# Substitutions in a minibinder against the terminase large subunit

The target is a sequence from the terminase large subunit of Enterobacterales: MSRKSYLNVNAANQYARDVVRGKIEVGRYVREACQRHLDNLNQEKATSFKYRFDKDRAEQAAKFIQLLPHTKGEWAFKRMPITLEPWQLFIVCSVFGWVHKGSRLRIRYSASLSPFSLTMH

The starting minibinder is: DNNFVIKEEFFLVSDYKEELRAMGVDPSKYDEDSIVFVIRMFDGDGRVIMTLVVDFKKGTIEIVKLSPEVSESQKSFALQVGRFALLLDKQ

This is the structural model for those sequences.
Amino acid sequence: MSRKSYLNVNAANQYARDVVRGKIEVGRYVREACQRHLDNLNQEKATSFKYRFDKDRAEQAAKFIQLLPHTKGEWAFKRMPITLEPWQLFIVCSVFGWVHKGSRLRIRYSASLSPFSLTMH
Amino acid sequence: DNNFVIKEEFFLVSDYKEELRAMGVDPSKYDEDSIVFVIRMFDGDGRVIMTLVVDFKKGTIEIVKLSPEVSESQKSFALQVGRFALLLDKQ
Repeated sequence: MSRKSYLNVNAANQYARDVVRGKIEVGRYVREACQRHLDNLNQEKATSFKYRFDKDRAEQAAKFIQLLPHTKGEWAFKRMPITLEPWQLFIVCSVFGWVHKGSRLRIRYSASLSPFSLTMH
Repeated sequence: DNNFVIKEEFFLVSDYKEELRAMGVDPSKYDEDSIVFVIRMFDGDGRVIMTLVVDFKKGTIEIVKLSPEVSESQKSFALQVGRFALLLDKQ
């Protein structure tokens, strides 16, 4: 049985782990964001935790963003795919992968669907 | 270049005017019934170096804060995040 491939999600999560373990030097704020993402992944099964990580959604977002054309520069005669670096994959997957539990809706709309609580200080 | 993060919030403008103002986003520039997606880029020290507002009603992306140290690569990446959010909304 073939499993779905999550190459971009895996790279994003590996970046977060490498940051937290000190293999990648970043500022404290970036390291804390990586740690929060990993902690949230460990907590997502708890009934009291409001969010879940949707790997399919995150992977789709990463793939699609890498297909978007450049809007600046003079390389228009040669449209090359954008390959996101691991830190960019982490951002994309974090932004688009976390969804409110009990909702099948996209992140379009409503205060009740806002990921506002994921940006706690 | 790898020392940045993005945080994002969705707001119904009519319900979250004070939160928007606190982020440097002027709610009077948007319709009361708009949903906006506010994207903030933070450096490694936690300073906001770029703020984007995606207006799902108008289909627009506006840069409302841009610090001089933000590279064209970083700016382009943040705009791509905003563009993808608009594409998802049209589904």

All structures here are computed models of the binder with its target, so every binding outcome is a prediction rather than a measurement.

1. M23A, in the binder's first helix, leaves predicted affinity about the same. The methionine only grazes target F116, and alanine makes no lasting contact. The binder shifts, bringing its F10 against target Y109 and parting its K7 from target Y29 and R36. The starting design remains the template, the best design so far, on which each trial is made.

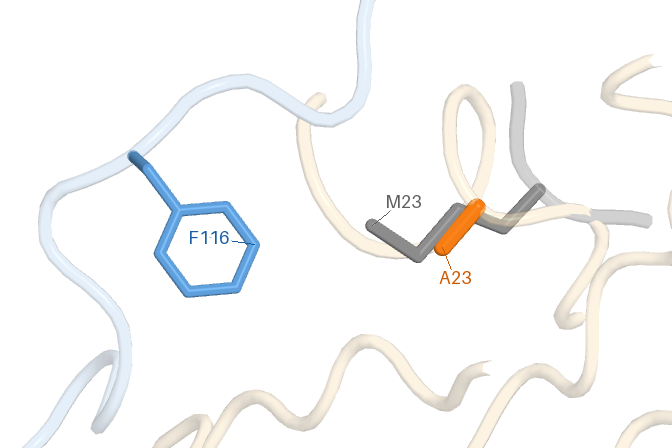
M23A near target F116, with the old side chain in gray, the new one in orange and the target's residues in blue. These views use one predicted model apiece and draw its polar contacts as dashes; a bond that most other predictions lack is treated as absent in the text.

2. F84I, in the second helix, ranks level with the template and is not kept. Phenylalanine lies against a hydrophobic patch formed by target A61, F64, I65 and F96. Isoleucine, in a shifted pose, meets the same residues and also target L68, which suggests that the patch does not require an aromatic ring.

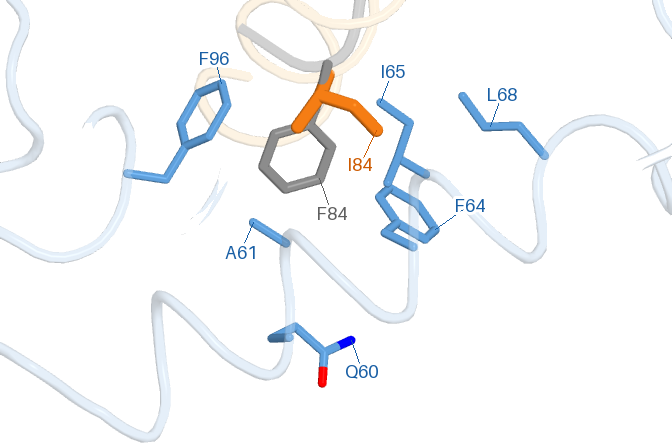
F84I with target Q60, A61, F64, I65, L68 and F96.

3. With F42S, in the second strand, predicted affinity falls. The phenylalanine rests against target Y29, whereas the serine variant cannot be placed reliably on the target. A small polar side chain is probably a poor replacement for the broad surface that a ring offers the tyrosine.

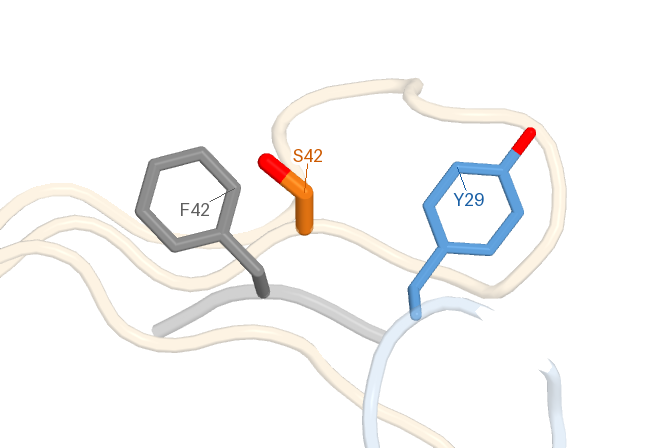
F42S beside target Y29.

4. G46F, in a binder loop, underperforms in silico. Glycine makes only glancing contact with target Y29, and the variant's position on the target is uncertain. The loop may need glycine's backbone freedom or lack room for a ring, but the contacts cannot settle this.

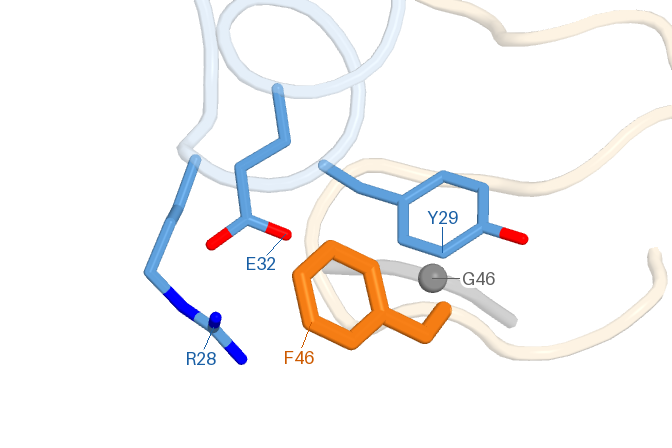
G46F laid onto the template's pose, with target R28, Y29 and E32.

5. F42P gives a poorer predicted binder. As with serine, the ring that meets target Y29 is gone and no dependable pose emerges. Proline also lacks a backbone NH and may distort the second strand, although loss of the ring is the simpler explanation for both results.

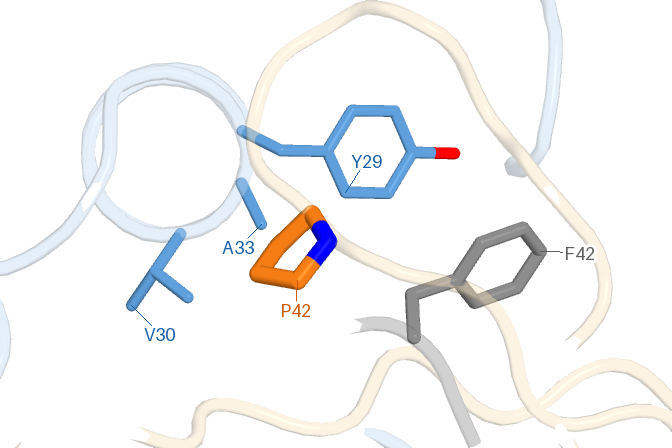
F42P laid onto the template's pose, with target Y29, V30 and A33.

6. N3E, in the binder's N-terminal loop, ranks lower. Asparagine sits against target V26 and hydrogen-bonds to the backbone of target G27, while the glutamate variant has no well-defined placement. Glutamate is longer, charged and unable to donate a side-chain hydrogen bond, any of which could spoil the fit.

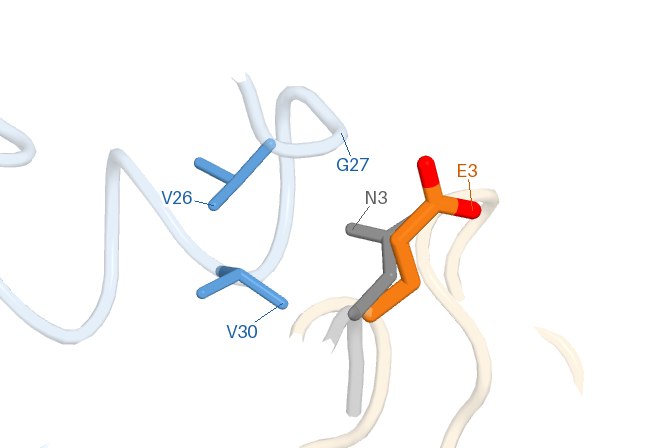
N3E with target V26, G27 and V30.

7. Y16F, in the first helix, has no clear effect on predicted affinity, and the template stands. Either ring lies against target A111, so the hydroxyl appears dispensable in this design. Elsewhere, binder E9 meets target S112, and binder K7 moves away from the like charge of target R36.

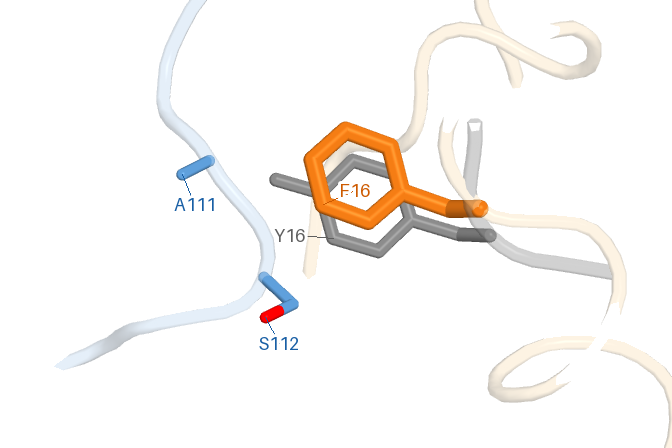
Y16F with target A111 and S112.

8. Q80I, in the second helix, performs on a par with the template in silico and is set aside. The side chain trades target L68 for I65 as the binder moves. Binder K7 loses its hydrogen bond and packing with target Y29 but also escapes target R36, so gains and losses may cancel.

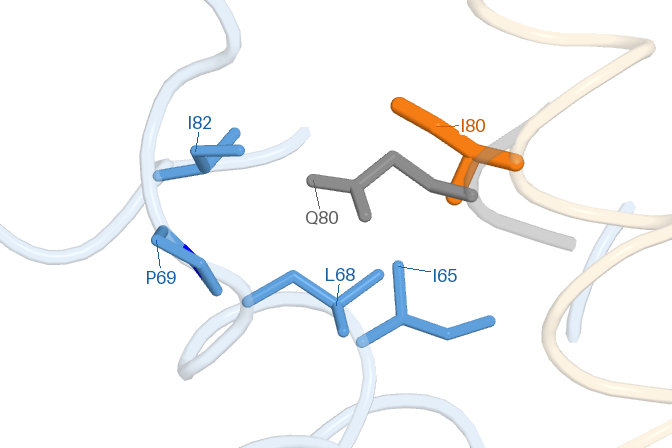
Q80I with target I65, L68, P69 and I82.

9. After F37Y, in the second strand, the ranking is essentially unchanged, and the template stays. Both rings only brush target V95, and the added hydroxyl finds no hydrogen-bond partner on the target. Binder A85 loses contact with target F96 at no evident cost.

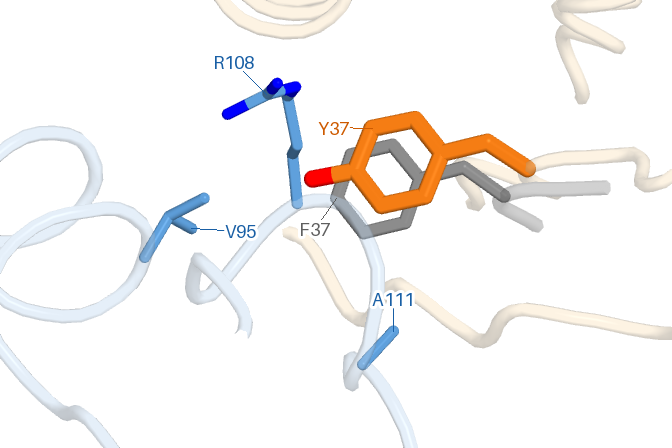
F37Y with target V95, R108 and A111.

10. D1V, at the N terminus, yields a comparable predicted binder and is not retained. Aspartate skims target W87, and valine is just as loosely associated with target E25 and V26. Binder K7 again gives up both its hydrogen bond to target Y29 and its proximity to target R36.

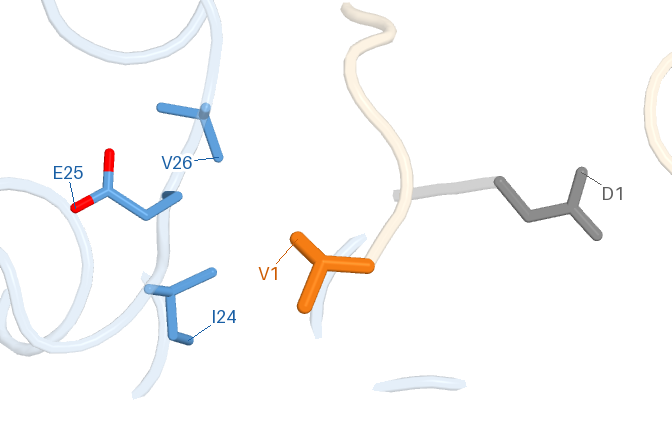
D1V with target I24, E25 and V26, the old binder laid onto the new pose.

11. With F10E, in the first strand, predicted affinity rises. Phenylalanine lies against target I107, whereas glutamate, in a shifted pose, only lightly contacts target R106, I107 and L113. Binder D89 also loses its salt bridge to target R108. A negative charge may suit this arginine-bearing stretch, but the contacts themselves do not explain the gain. The variant becomes the template.

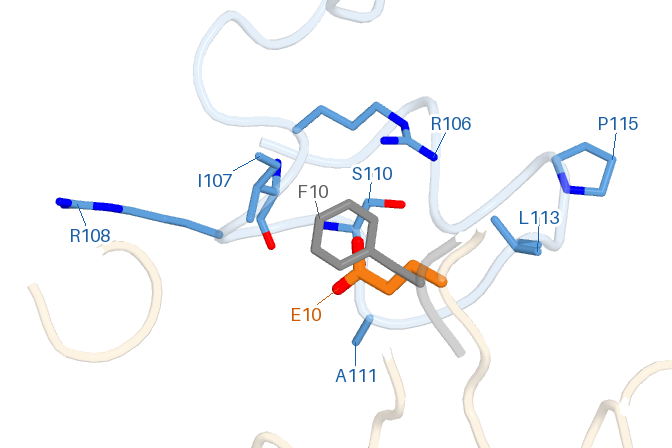
F10E with target residues including R106, I107, R108 and L113.

12. E10W underperforms the new template in silico. The pose changes, and despite its size tryptophan makes only marginal contact with target I107 and S114. Glutamate has now outranked both aromatic residues, suggesting that this position offers a large ring too little burial to be worthwhile.

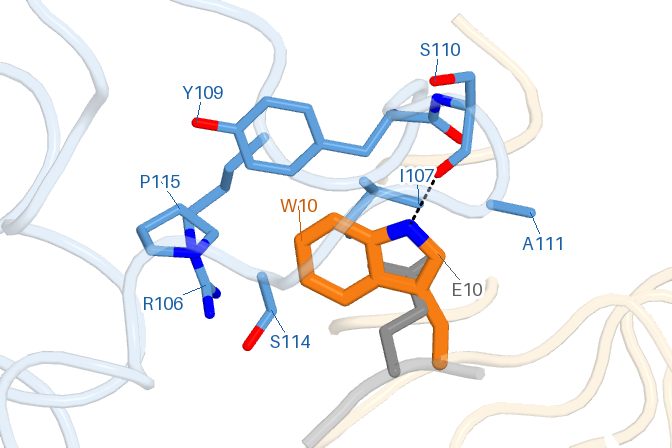
E10W with target residues including R106, I107 and S114.

13. F11V, next along the first strand, ranks about the same and is not carried forward. Phenylalanine has only a faint contact with target A111, and valine has no persistent one. The binder shifts and its L88 reaches target I107, but position 11 itself seems peripheral.

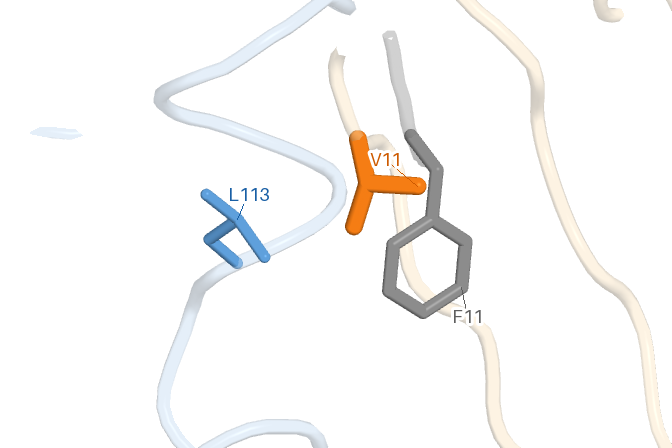
F11V near target L113.

14. Predicted affinity holds steady with D1Q, so the template is unchanged. The aspartate's slight contact with target W87 disappears, and glutamine finds no regular partner. In the altered pose, binder N2 leaves target W87 and binder N3 loses its hydrogen bond to target G27. That bond alone is therefore unlikely to explain trial 6.

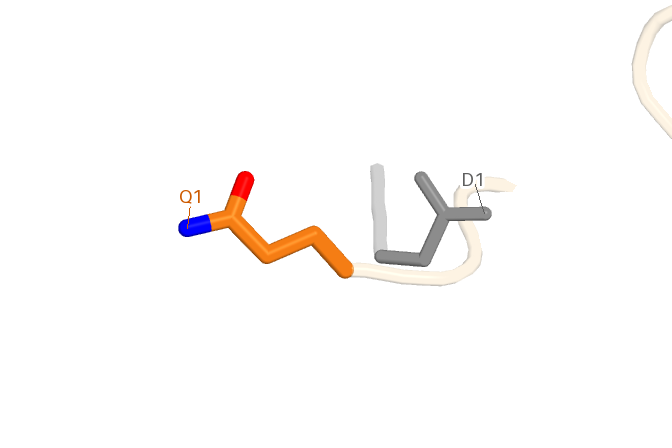
D1Q, with no target residue close enough to be drawn.

15. V5Y, in the first strand, is a poorer predicted binder. Valine fits against target Y29, V30 and A33. Tyrosine keeps Y29 and V30 but exchanges A33 for target L118, and the binder moves, separating its K7 from target Y29 and R36. Since K7 loses these contacts harmlessly in other trials, the likelier cause is a ring too bulky for the valine's site.

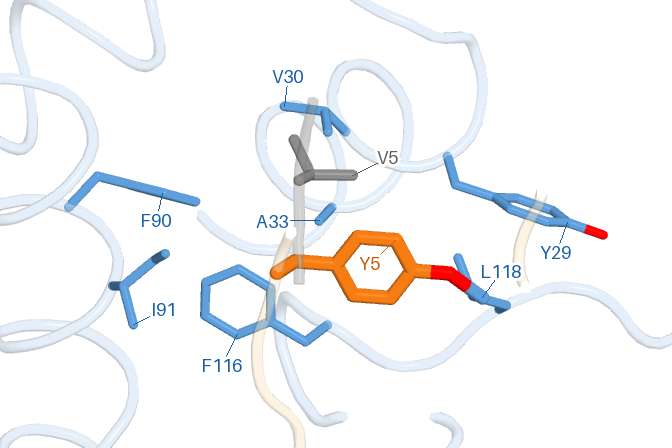
V5Y with target residues including Y29, V30, A33 and L118.

16. F84V, in the second helix, outperforms the template in silico. Valine retains target A61, I65 and F96 but not F64. As the binder resettles, its K7 meets target M120 and leaves target R36, its E9 meets target L113, and its Y16 hydrogen-bonds to the backbone of target S110. Isoleucine was neutral here, though on an earlier template, so valine's still smaller size may allow better seating. F84V joins F10E in the template.

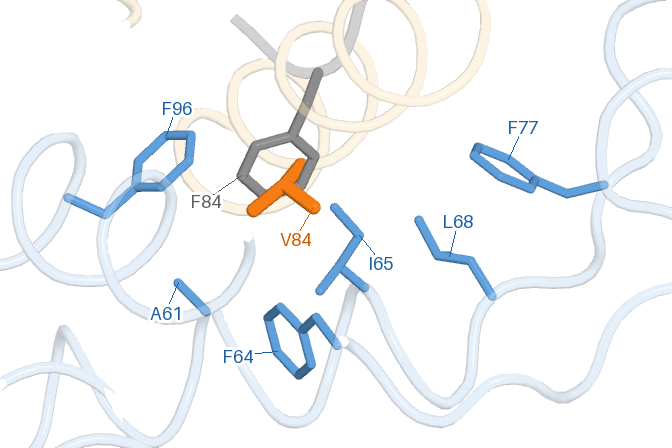
F84V with target residues including A61, F64, I65 and F96.

17. When N3E is made on this template, predicted affinity falls. Asparagine's packing with target V26 and hydrogen bond to target G27 give way to tenuous contacts with target Y15, E25 and V26. Binder N2 and F77 both lose target W87, and binder Y16 loses its bond to target S110. New contacts, including a backbone hydrogen bond between binder E10 and target A111, apparently do not compensate. Repulsion from target E25 may contribute in both N3E trials.

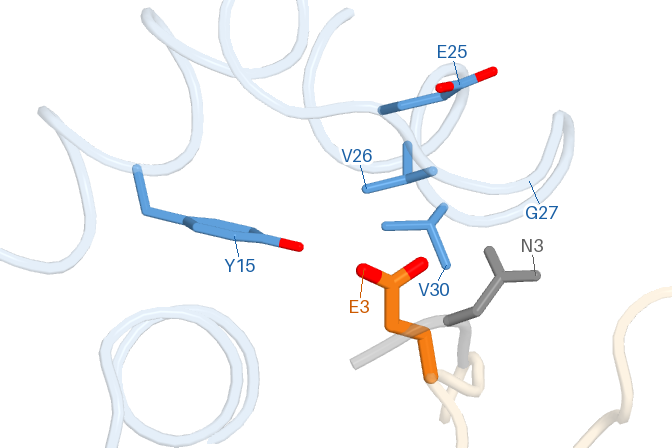
N3E with target Y15, E25, V26, G27 and V30.

18. E8G, in the first strand, ranks higher. Glutamate presses against target V95, which glycine scarcely reaches. Binder L88 gains target R57, while binder E9, Y16 and F77 lose their contacts with target L113, S110 and W87, respectively. Holding a carboxylate against a nonpolar surface is costly, so its removal plausibly accounts for the gain. E8G is kept.

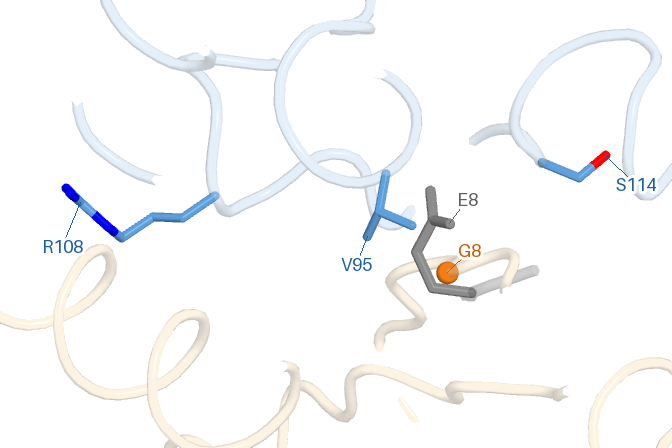
E8G with target V95, R108 and S114.

The best design overall carries E8G, F10E and F84V. It ranks far higher than the start, and its interface is predicted with confidence. Its sequence is: DNNFVIKGEEFLVSDYKEELRAMGVDPSKYDEDSIVFVIRMFDGDGRVIMTLVVDFKKGTIEIVKLSPEVSESQKSFALQVGRVALLLDKQ

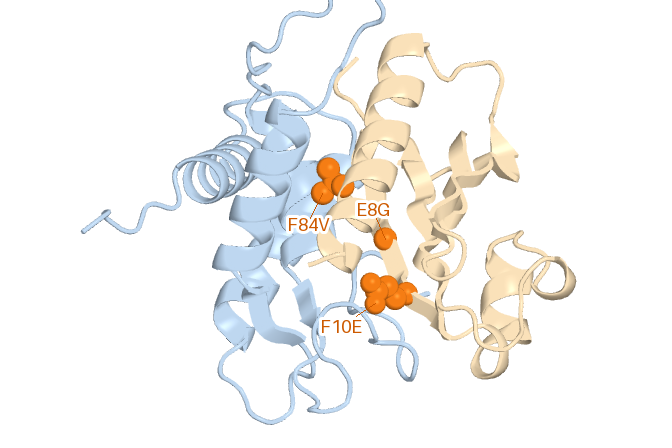
The whole final complex, with the target in pale blue, the binder in pale orange and the side chains that differ from the start as orange spheres.

The predictions favor a binder that covers the target's hydrophobic helices with a largely nonpolar helical face. In the final model, binder F77 lies against target I65, Q88, I91 and V92, and binder V81, V84, A85 and L88 gather around target F96. Binder L87 covers target F64 and L68. Valine is the preferred residue of those tried at position 84. Binder Q80 hydrogen-bonds to target H70 and the P69 backbone, although isoleucine is tolerated there in the starting design. From the strands, binder F4, I6 and F37 extend the nonpolar cover over target W87, I91, V95 and F96.

Around target Y29, the predictions favor a compact valine at binder position 5, an aromatic ring at 42 and glycine at 46, with binder G44 making backbone hydrogen bonds to target R28 and Y29. They also favor neutral asparagine at binder position 3, glycine at 8 and glutamate at 10. Binder positions 1, 11, 16 and 23 are indifferent to the substitutions tried. For predicted affinity, the choices to avoid are glutamate at 3 or 8, large rings at 5, 10 or 46, and serine or proline at 42.